The target was a DUF6291 domain-containing protein from Holdemanella. Its site, a loop and nearby helices, was addressed by an antibody Fv. Every statement about binding here rests on computed structures and rankings, with no experimental measurement behind it.

Target sequence: MVDNSKPKTQKIGMVVYFDWIDTLDSLSDKQSSDLMKHILKYGKSLYEGTEIAPPSDPFVKLAFQTMKGQLDRDYQKWLNKCEQNKRNIMKRYNKDESNFDPLNP

Starting Fv: VH: EVQLQQSGAELVKPGASVKISCKASGYISSTDFMNWVKQSRGKSLEWIGYIGLGTGNANYNQRFKGKATLTVDKSSSTAYIQLNSLTSEDSAVYYCARSEPTGDSGFDYWGQGTSVTVSS VL: DIVMTQTTSSLSASLGDRVTISCRASQDVFKILNWYQQKPDGTVKLLLYYASNLASGVPSRFSGSGSGTDYSLTISNLEPEDIATYYCQQRSFGTTTFGGGTKLEIK

Folding the sequences together gives this model.
């Protein structure tokens, strides 16, 4: 079943940034709530590899664009780290003929 | 710019499998998806699914679960679709197409299409 | 599944005409609607996204409008290279559906 040399990678949280304060302060309470929800949903969608609808409110959509770049960079850093970890595990696996479990080194 | 180059036409027998490649050249982001689209002769475009180019996680149209398997090889910038247990109903042109994560963008780059003909 | 309906399957027009192609969704797609051109040789390209935004390199004689369930693509000053089939597409709900297409011919 599991080919499955590739367990699904889970990420359960994300970094939030102090410089978002000014943007949130410029929005209504409703807009700020919608923005924070979208940030979380967008972040989750990146790590899950799923599509997401854009914000419906044009001010929320515009504000999100100022934050998207950082979220994308954080995601790329995470991907690079995951790839490096896989390579490190495979180097140990290739050196050692014992029953090494690469998920529990 | 971005170009998507698909592998060549396939003539295969019923029951076989086929694997179509879609190689991207130019800049593509790990946040992007590769979509696959089927078009039977004289018919509309039918979405098969997408795969996240960073995660390798695939999402399928329910109609194609079990028929199609999407994979990606990041090192060669190549996405793949494998079609299993082929029947004449699988004869079609298959396209790859890139998209961004949010639905307010379109499929902005398309491959040239790969014809698959299933014949006995 | 969201059904995308293009009621006109084939349309004939003269050079220089203004042509409107309609697309109806079975439910609100919140302007997450795109338009594609497929040339007779099978080449597909994006024309418009998010109902009305022109894709890169698309001539300004193409325009889009609509909201809710009703959308349209307008081609002003029709040119010979506009011979193609035009598809609408929605992406609102985690899946993608295309309309049945509208084939445009120049008489």
């Amino acid at each position: 079943m599991v080919d499955n040399s590739k367990p699904k990678t889970q990420k359960i949280g994300m970094v939030v940034y102090f410089d978002w304060i000014d943007t949130l302060d410029s929005l209504s309470d409703k807009q700020s709530s919608d923005l924070m929800k979208h940030i979380l949903k967008y972040g989750k969608s990146l790590y899950e590899g799923t599509e997401i609808a854009p914000p419906s409110d044009p001010f929320v959509k515009l504000a999100f664009q100022t934050m998207k770049g950082q979220l994308d960079r954080d995601y790329q850093k995470w991907l690079n780290k995951c790839e490096q970890n896989k390579r490190n595990i495979m180097k140990r696996y290739n050196k050692d003929e014992s029953n090494f479990d690469p998920l529990n080194p | 710019e971005v170009q998507l180059q698909q592998s060549g036409a396939e003539l295969v027998k019923p029951g076989a499998s086929v694997k179509i490649s879609c190689k991207a050249s130019g800049y593509i982001s790990s946040t992007d998806f590769m979509n696959w689209v089927k078009q039977s002769r004289g018919k509309s475009l039918e979405w098969i699914g997408y795969i996240g180019l960073g995660t390798g996680n695939a999402n399928y149209n329910q109609r194609f679960k079990g028929k199609a398997t999407l994979t990606v090889d990041k090192s060669s910038s190549t996405a793949y679709i494998q079609l299993n247990s082929l029947t004449s109903e699988d004869s079609a042109v298959y396209y790859c197409a890139r998209s961004e994560p949010t639905g307010d963008s379109g499929f902005d780059y398309w491959g040239q299409g790969t014809s698959v003909t299933v014949s006995s | 599944d969201i059904v995308m309906t293009q009621t006109t399957s084939s349309l004939s027009a003269s050079l220089g005409d203004r042509v409107t192609i309609s697309c109806r969704a079975s439910q609100d797609v919140f302007k997450i609607l795109n338009w594609y051109q497929q040339k007779p040789d099978g080449t597909v390209k994006l024309l418009l996204y998010y109902a009305s935004n022109l894709a890169s390199g698309v001539p300004s004689r193409f325009s889009g409008s609509g909201s809710g369930t009703d959308y349209s693509l307008t081609i002003s000053n029709l040119e010979p290279e506009d011979i193609a089939t035009y598809y609408c597409q929605q992406r609102s709900f985690g899946t993608t559906t295309f309309g049945g297409g509208t084939k445009l011919e120049i008489k």

Binder residues are marked heavy or light, and unmarked residues belong to the target. Numbering runs sequentially along each chain, without an antibody scheme. Each mutant was built on and compared with the reference, the best design up to that point.

Heavy Ser30Ala/Pro101Phe scored far below the starting design. Heavy Ser30 had hydrogen-bonded to Tyr75 and Gln76, while heavy Pro101 had rested on Tyr42 and paired its backbone with that of Ile52. The mutant could not be placed reliably on the target, and neither mutation could be blamed alone.

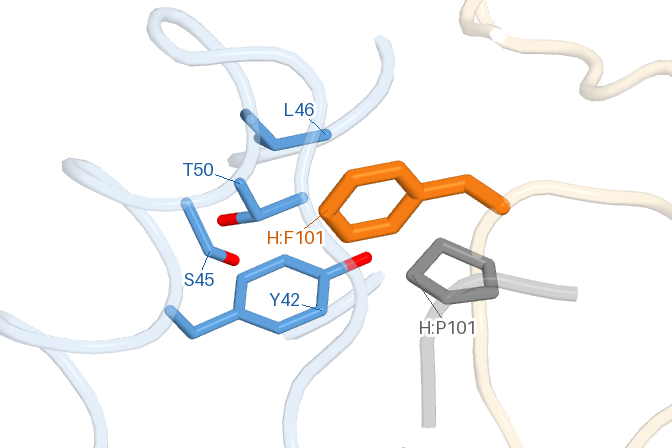
Heavy Pro101Phe near Tyr42, Ser45, Leu46 and Thr50, with the old side chain gray, the new one orange and target residues blue. Throughout, dashed lines are the polar contacts of just the one model drawn; the text goes by what most predictions agree on, which may be fewer bonds.

The calculation strongly disfavored heavy Ser30Thr/Phe33His. Threonine retained a hydroxyl, but histidine put a smaller, more polar ring where heavy Phe33 had covered Gly49, Thr50 and Glu51. Poorer packing on this loop was a possible cause, though no dependable complex emerged to confirm it.

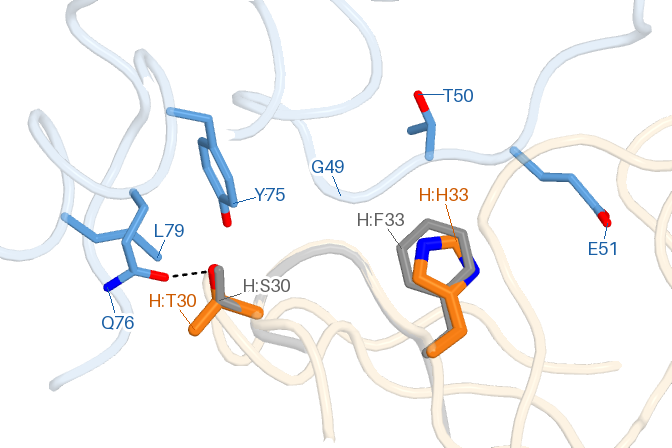
Heavy Ser30Thr/Phe33His with Gly49, Thr50, Glu51, Tyr75 and Gln76.

Heavy Phe33His/Tyr50Phe also ranked far worse, with an uncertain binding mode. Heavy Tyr50 had lain against Thr50 and Glu51 and hydrogen-bonded to the Glu51 backbone, a bond that phenylalanine cannot make. The histidine shared with the previous mutant was a suspect, but it was never tested alone.

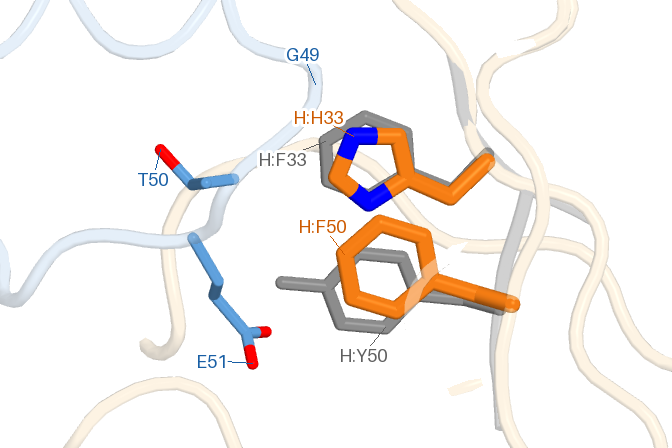
Heavy Phe33His/Tyr50Phe beside Gly49, Thr50 and Glu51.

Predicted affinity was much lower for heavy Gly54Phe. This CDR-H2 glycine had only grazed Tyr75 and Leu79, and the mutant gave no trustworthy pose. The ring may have crowded the target helix, or the binder loop may have needed the backbone freedom of glycine.

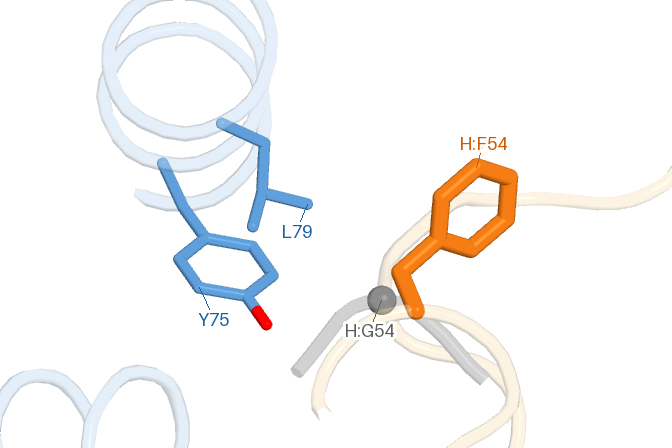
Heavy Gly54Phe beside Tyr75 and Leu79.

Heavy Gly103Leu scored above the start and became the reference. Glycine had offered only a backbone hydrogen bond with Ile52. Leucine kept it and added packing against Glu51, Ile52 and Ala53, probably helping by burying more surface around an existing CDR-H3 anchor. Elsewhere, heavy Thr55 gained contact with Gly49, and light Ile32 lost its packing on Pro54.

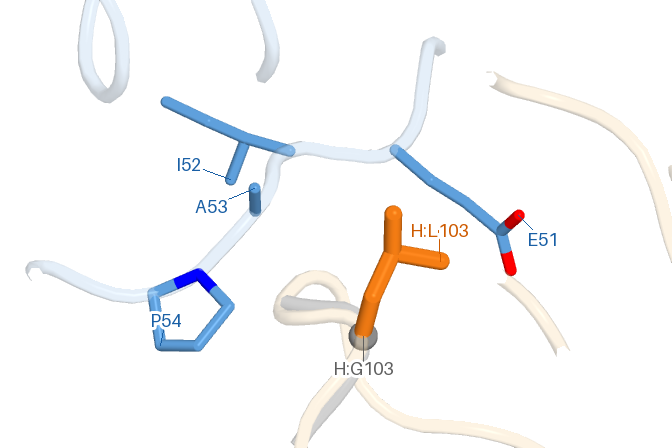
Heavy Gly103Leu with Glu51, Ile52, Ala53 and Pro54.

Heavy Asn35Leu ranked about level with the reference and was not kept. The asparagine had made no consistent target contact, and leucine merely brushed Glu51, while light Ile32 regained Pro54. The position seemed too peripheral for this swap to matter.

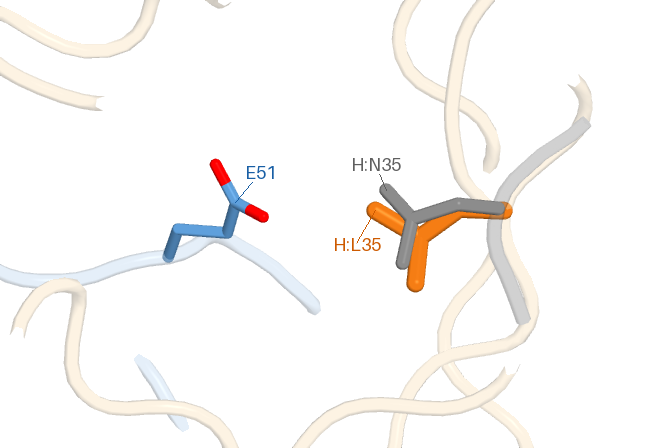
Heavy Asn35Leu near Glu51.

Heavy Gly54Met/Asp104Gly was expected to hurt badly. It removed the salt bridge from heavy Asp104 to Lys61, along with the side chain that met Pro54, and again put bulk at heavy position 54. Either mutation could have been responsible, and the modelled complex was too uncertain to interpret.

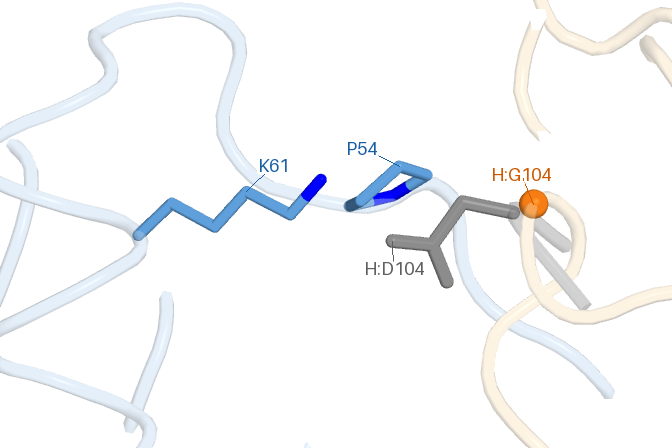
Heavy Asp104Gly beside Pro54 and Lys61.

Heavy Gly52Ala was favored by the calculation and carried forward. Where glycine had lacked a stable contact, alanine settled against Gly49. A target glycine leaves its backbone accessible, so a methyl group plausibly filled a small gap. The gain came although heavy Ser30 lost its backbone hydrogen bond to Tyr75, heavy Tyr50 its packing on Thr50, and heavy Thr55 its packing on Gly49.

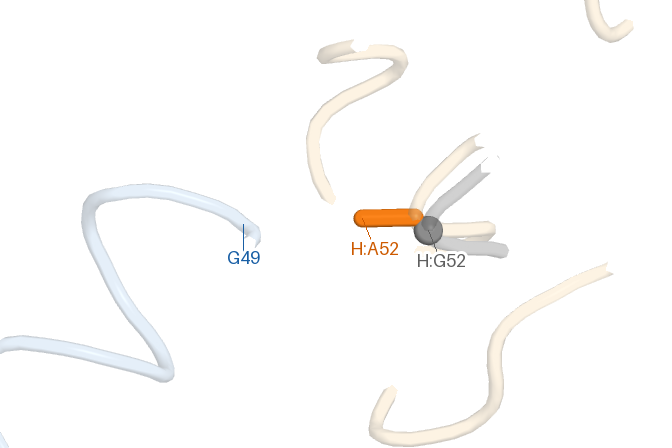
Heavy Gly52Ala next to Gly49.

Heavy Asn59Leu/Asp104His ranked far worse than the new reference and yielded no reliable pose. Heavy Asn59 had bonded to the Gly49 backbone at the start but by now had no lasting contact. Losing the negative charge opposite Lys61 therefore seemed the likelier cause, although the mutations were not separated.

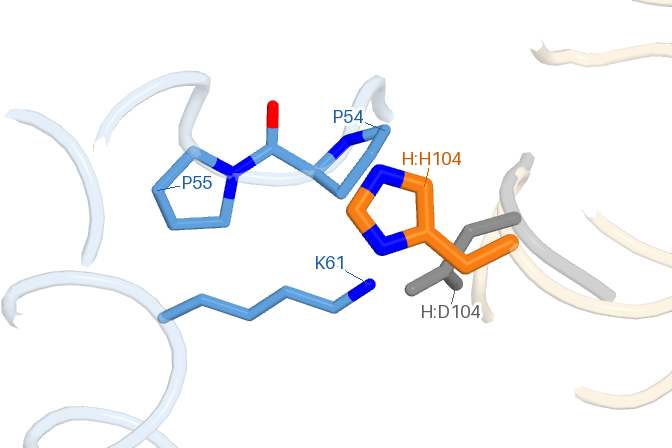
Heavy Asp104His, laid onto the earlier design's pose, with Pro54, Pro55 and Lys61.

Predicted affinity was essentially unchanged by heavy Thr102Phe, so the reference stood. Threonine had touched Tyr42, whereas phenylalanine also reached Ile52, Pro54, Phe64 and Lys68, and heavy Thr55 gained a backbone hydrogen bond to Tyr75. The contacts did not explain why this wider footprint brought no benefit.

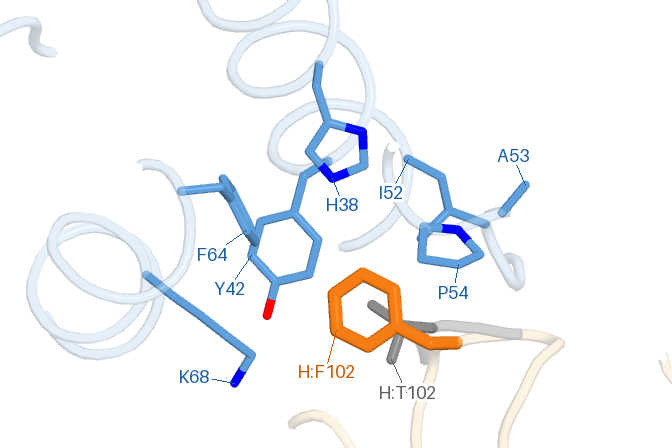
Heavy Thr102Phe among Tyr42, Ile52, Pro54, Phe64 and Lys68.

Light Ile32Leu ranked better and joined the reference. Isoleucine had only skimmed Pro54, and leucine made no persistent contact in this model, suggesting an indirect effect through neighbouring CDR-L3. There, light Phe93 gained packing on Glu51 and Ile52, and light Gly94 formed a backbone hydrogen bond to Glu51. Heavy Tyr50 meanwhile lost its bond to the Glu51 backbone.

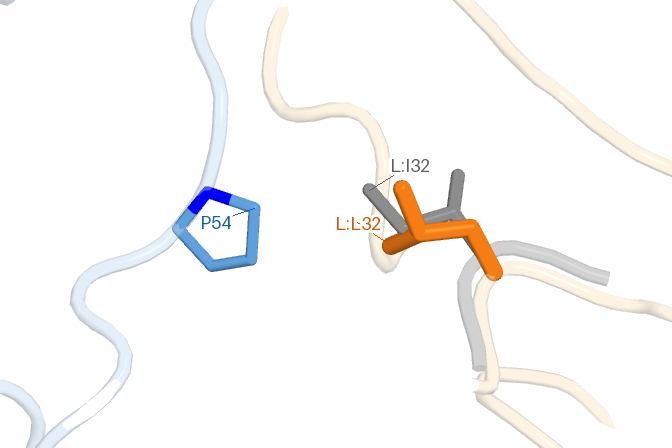
Light Ile32Leu near Pro54.

Heavy Thr55Asp was heavily disfavored. Threonine had leaned on Tyr75, and no convincing placement was found for the mutant. Aspartate lacks the methyl group and carries a charge that is costly to bury, which may have suited this aromatic surface poorly.

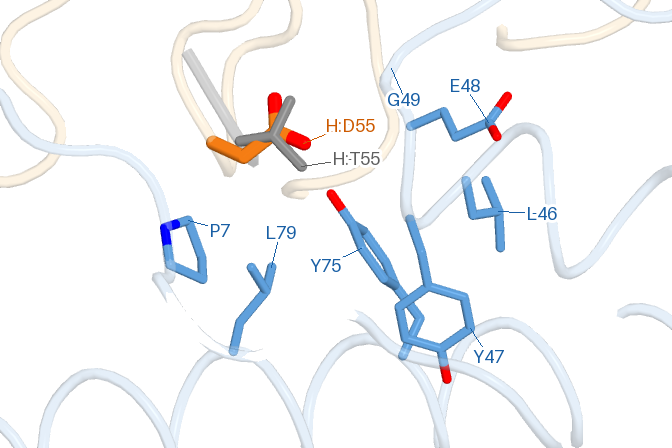
Heavy Thr55Asp, laid onto the earlier design's pose, with Leu46, Glu48, Gly49, Tyr75 and Leu79.

Predicted affinity was higher for heavy Ser30Ala/light Phe93Pro, and both mutations were kept. Alanine gave up the hydrogen bond to Gln76 and lay only loosely against Tyr75, Gln76 and Leu79. Proline traded the ring's packing on Glu51, Ile52 and Ala53 for a glancing contact with Glu51, while heavy Thr102 regained Tyr42. The contacts alone did not account for the gain; proline may have stiffened CDR-L3, but neither mutation was isolated.

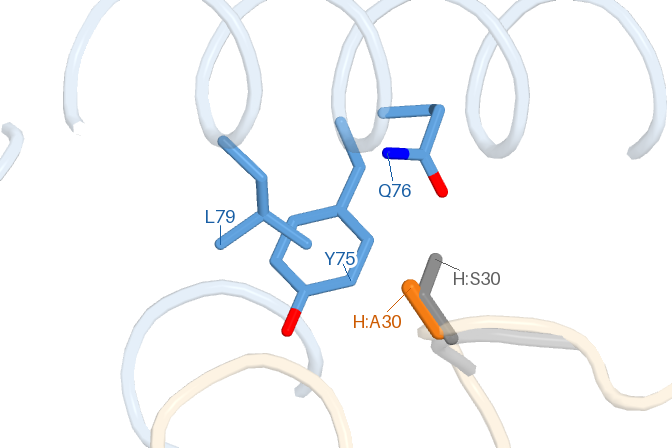
Heavy Ser30Ala beside Tyr75, Gln76 and Leu79.

Heavy Thr31Met scored below this reference. Both side chains packed against Leu46, Asp72 and Tyr75, so no lost partner explained the drop. Compact threonine perhaps fitted there with less strain than long, flexible methionine.

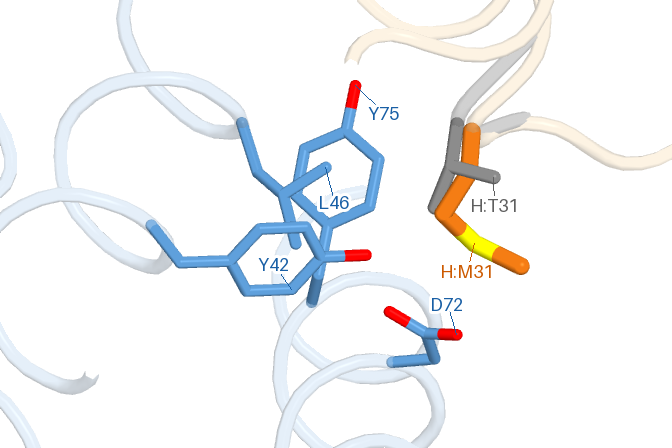
Heavy Thr31Met among Tyr42, Leu46, Asp72 and Tyr75.

Heavy Pro101Asn/Asp104Thr was expected to hurt. Asparagine preserved the backbone bond with Ile52 and added a hydrogen bond to Tyr42, while threonine stayed on Pro54 without the Lys61 salt bridge. Contacts from heavy Tyr50 to Gly49, heavy Thr102 to Tyr42 and light Leu32 to Pro54 also disappeared. The new bond apparently could not offset these losses.

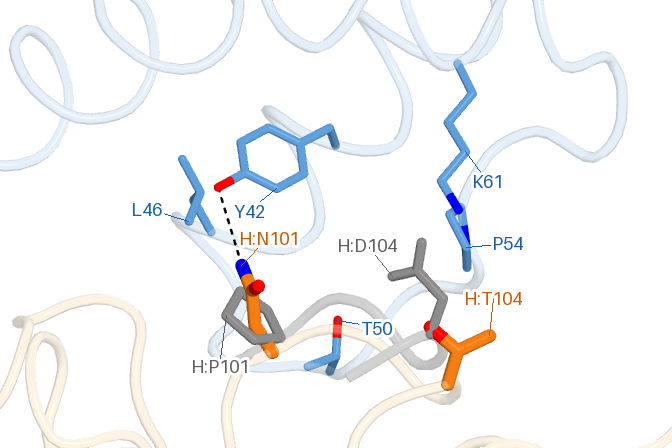
Heavy Pro101Asn/Asp104Thr with Tyr42, Leu46, Thr50, Pro54 and Lys61.

Heavy Asp104Val/light Ser92Asn scored far below the reference. Valine still met Pro54 but could not pair with Lys61, and light position 92 only grazed Glu51 with either side chain. Heavy Asn57 picked up Lys8, and heavy Thr102 lost Tyr42. The missing salt bridge was again the likeliest cause, though a cost from the light mutation could not be excluded.

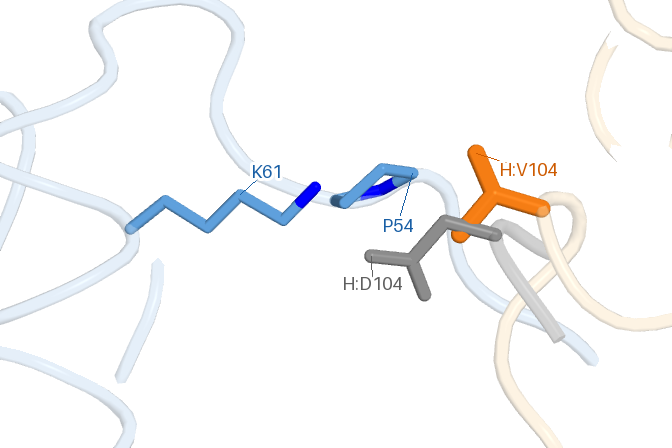
Heavy Asp104Val beside Pro54 and Lys61.

The best design of the series combined heavy Ser30Ala/Gly52Ala/Gly103Leu with light Ile32Leu/Phe93Pro. It ranked far better than the start, and its interface was predicted with confidence.

Final Fv: VH: EVQLQQSGAELVKPGASVKISCKASGYISATDFMNWVKQSRGKSLEWIGYIALGTGNANYNQRFKGKATLTVDKSSSTAYIQLNSLTSEDSAVYYCARSEPTLDSGFDYWGQGTSVTVSS VL: DIVMTQTTSSLSASLGDRVTISCRASQDVFKLLNWYQQKPDGTVKLLLYYASNLASGVPSRFSGSGSGTDYSLTISNLEPEDIATYYCQQRSPGTTTFGGGTKLEIK

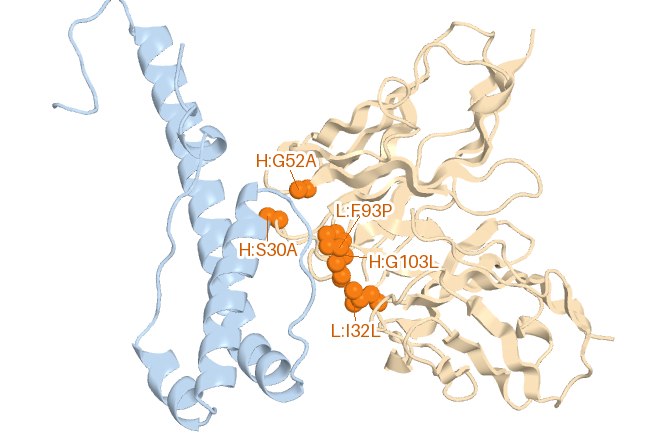
The whole final complex, with the target pale blue, the binder pale orange and side chains that differ from the start as orange spheres.

Overall, the predictions favored a binder that gripped the target from Glu48 to Pro54 through backbone hydrogen bonds and close packing. Heavy Pro101 and heavy Leu103 paired with the Ile52 backbone, while heavy Tyr50 and heavy Asn57 bonded to the backbones of Gly49 and Glu48, respectively. Packing came from aromatic rings at heavy 33 and 50, a methyl at heavy 52 and a larger aliphatic side chain at heavy 103. Leucine was preferred at light 32 and rested on Pro54 in the final model. Complementary charges flanked this core: heavy Asp104 faced Lys61, and light Arg91 faced Glu51, supported by the light Gly94 backbone. Threonines at heavy 31, 55 and 102 covered the helices around Tyr75 and Tyr42.

The calculation disfavored bulk at heavy 54, aspartate at heavy 55 and methionine at heavy 31. Every mutant that replaced heavy Phe33, heavy Pro101 or heavy Asp104 also ranked worse, although each carried a second mutation. The predictions thus favored keeping the charge pairs and backbone bonds while adding modest nonpolar packing along the target loop, and extra contact alone did not ensure a better rank.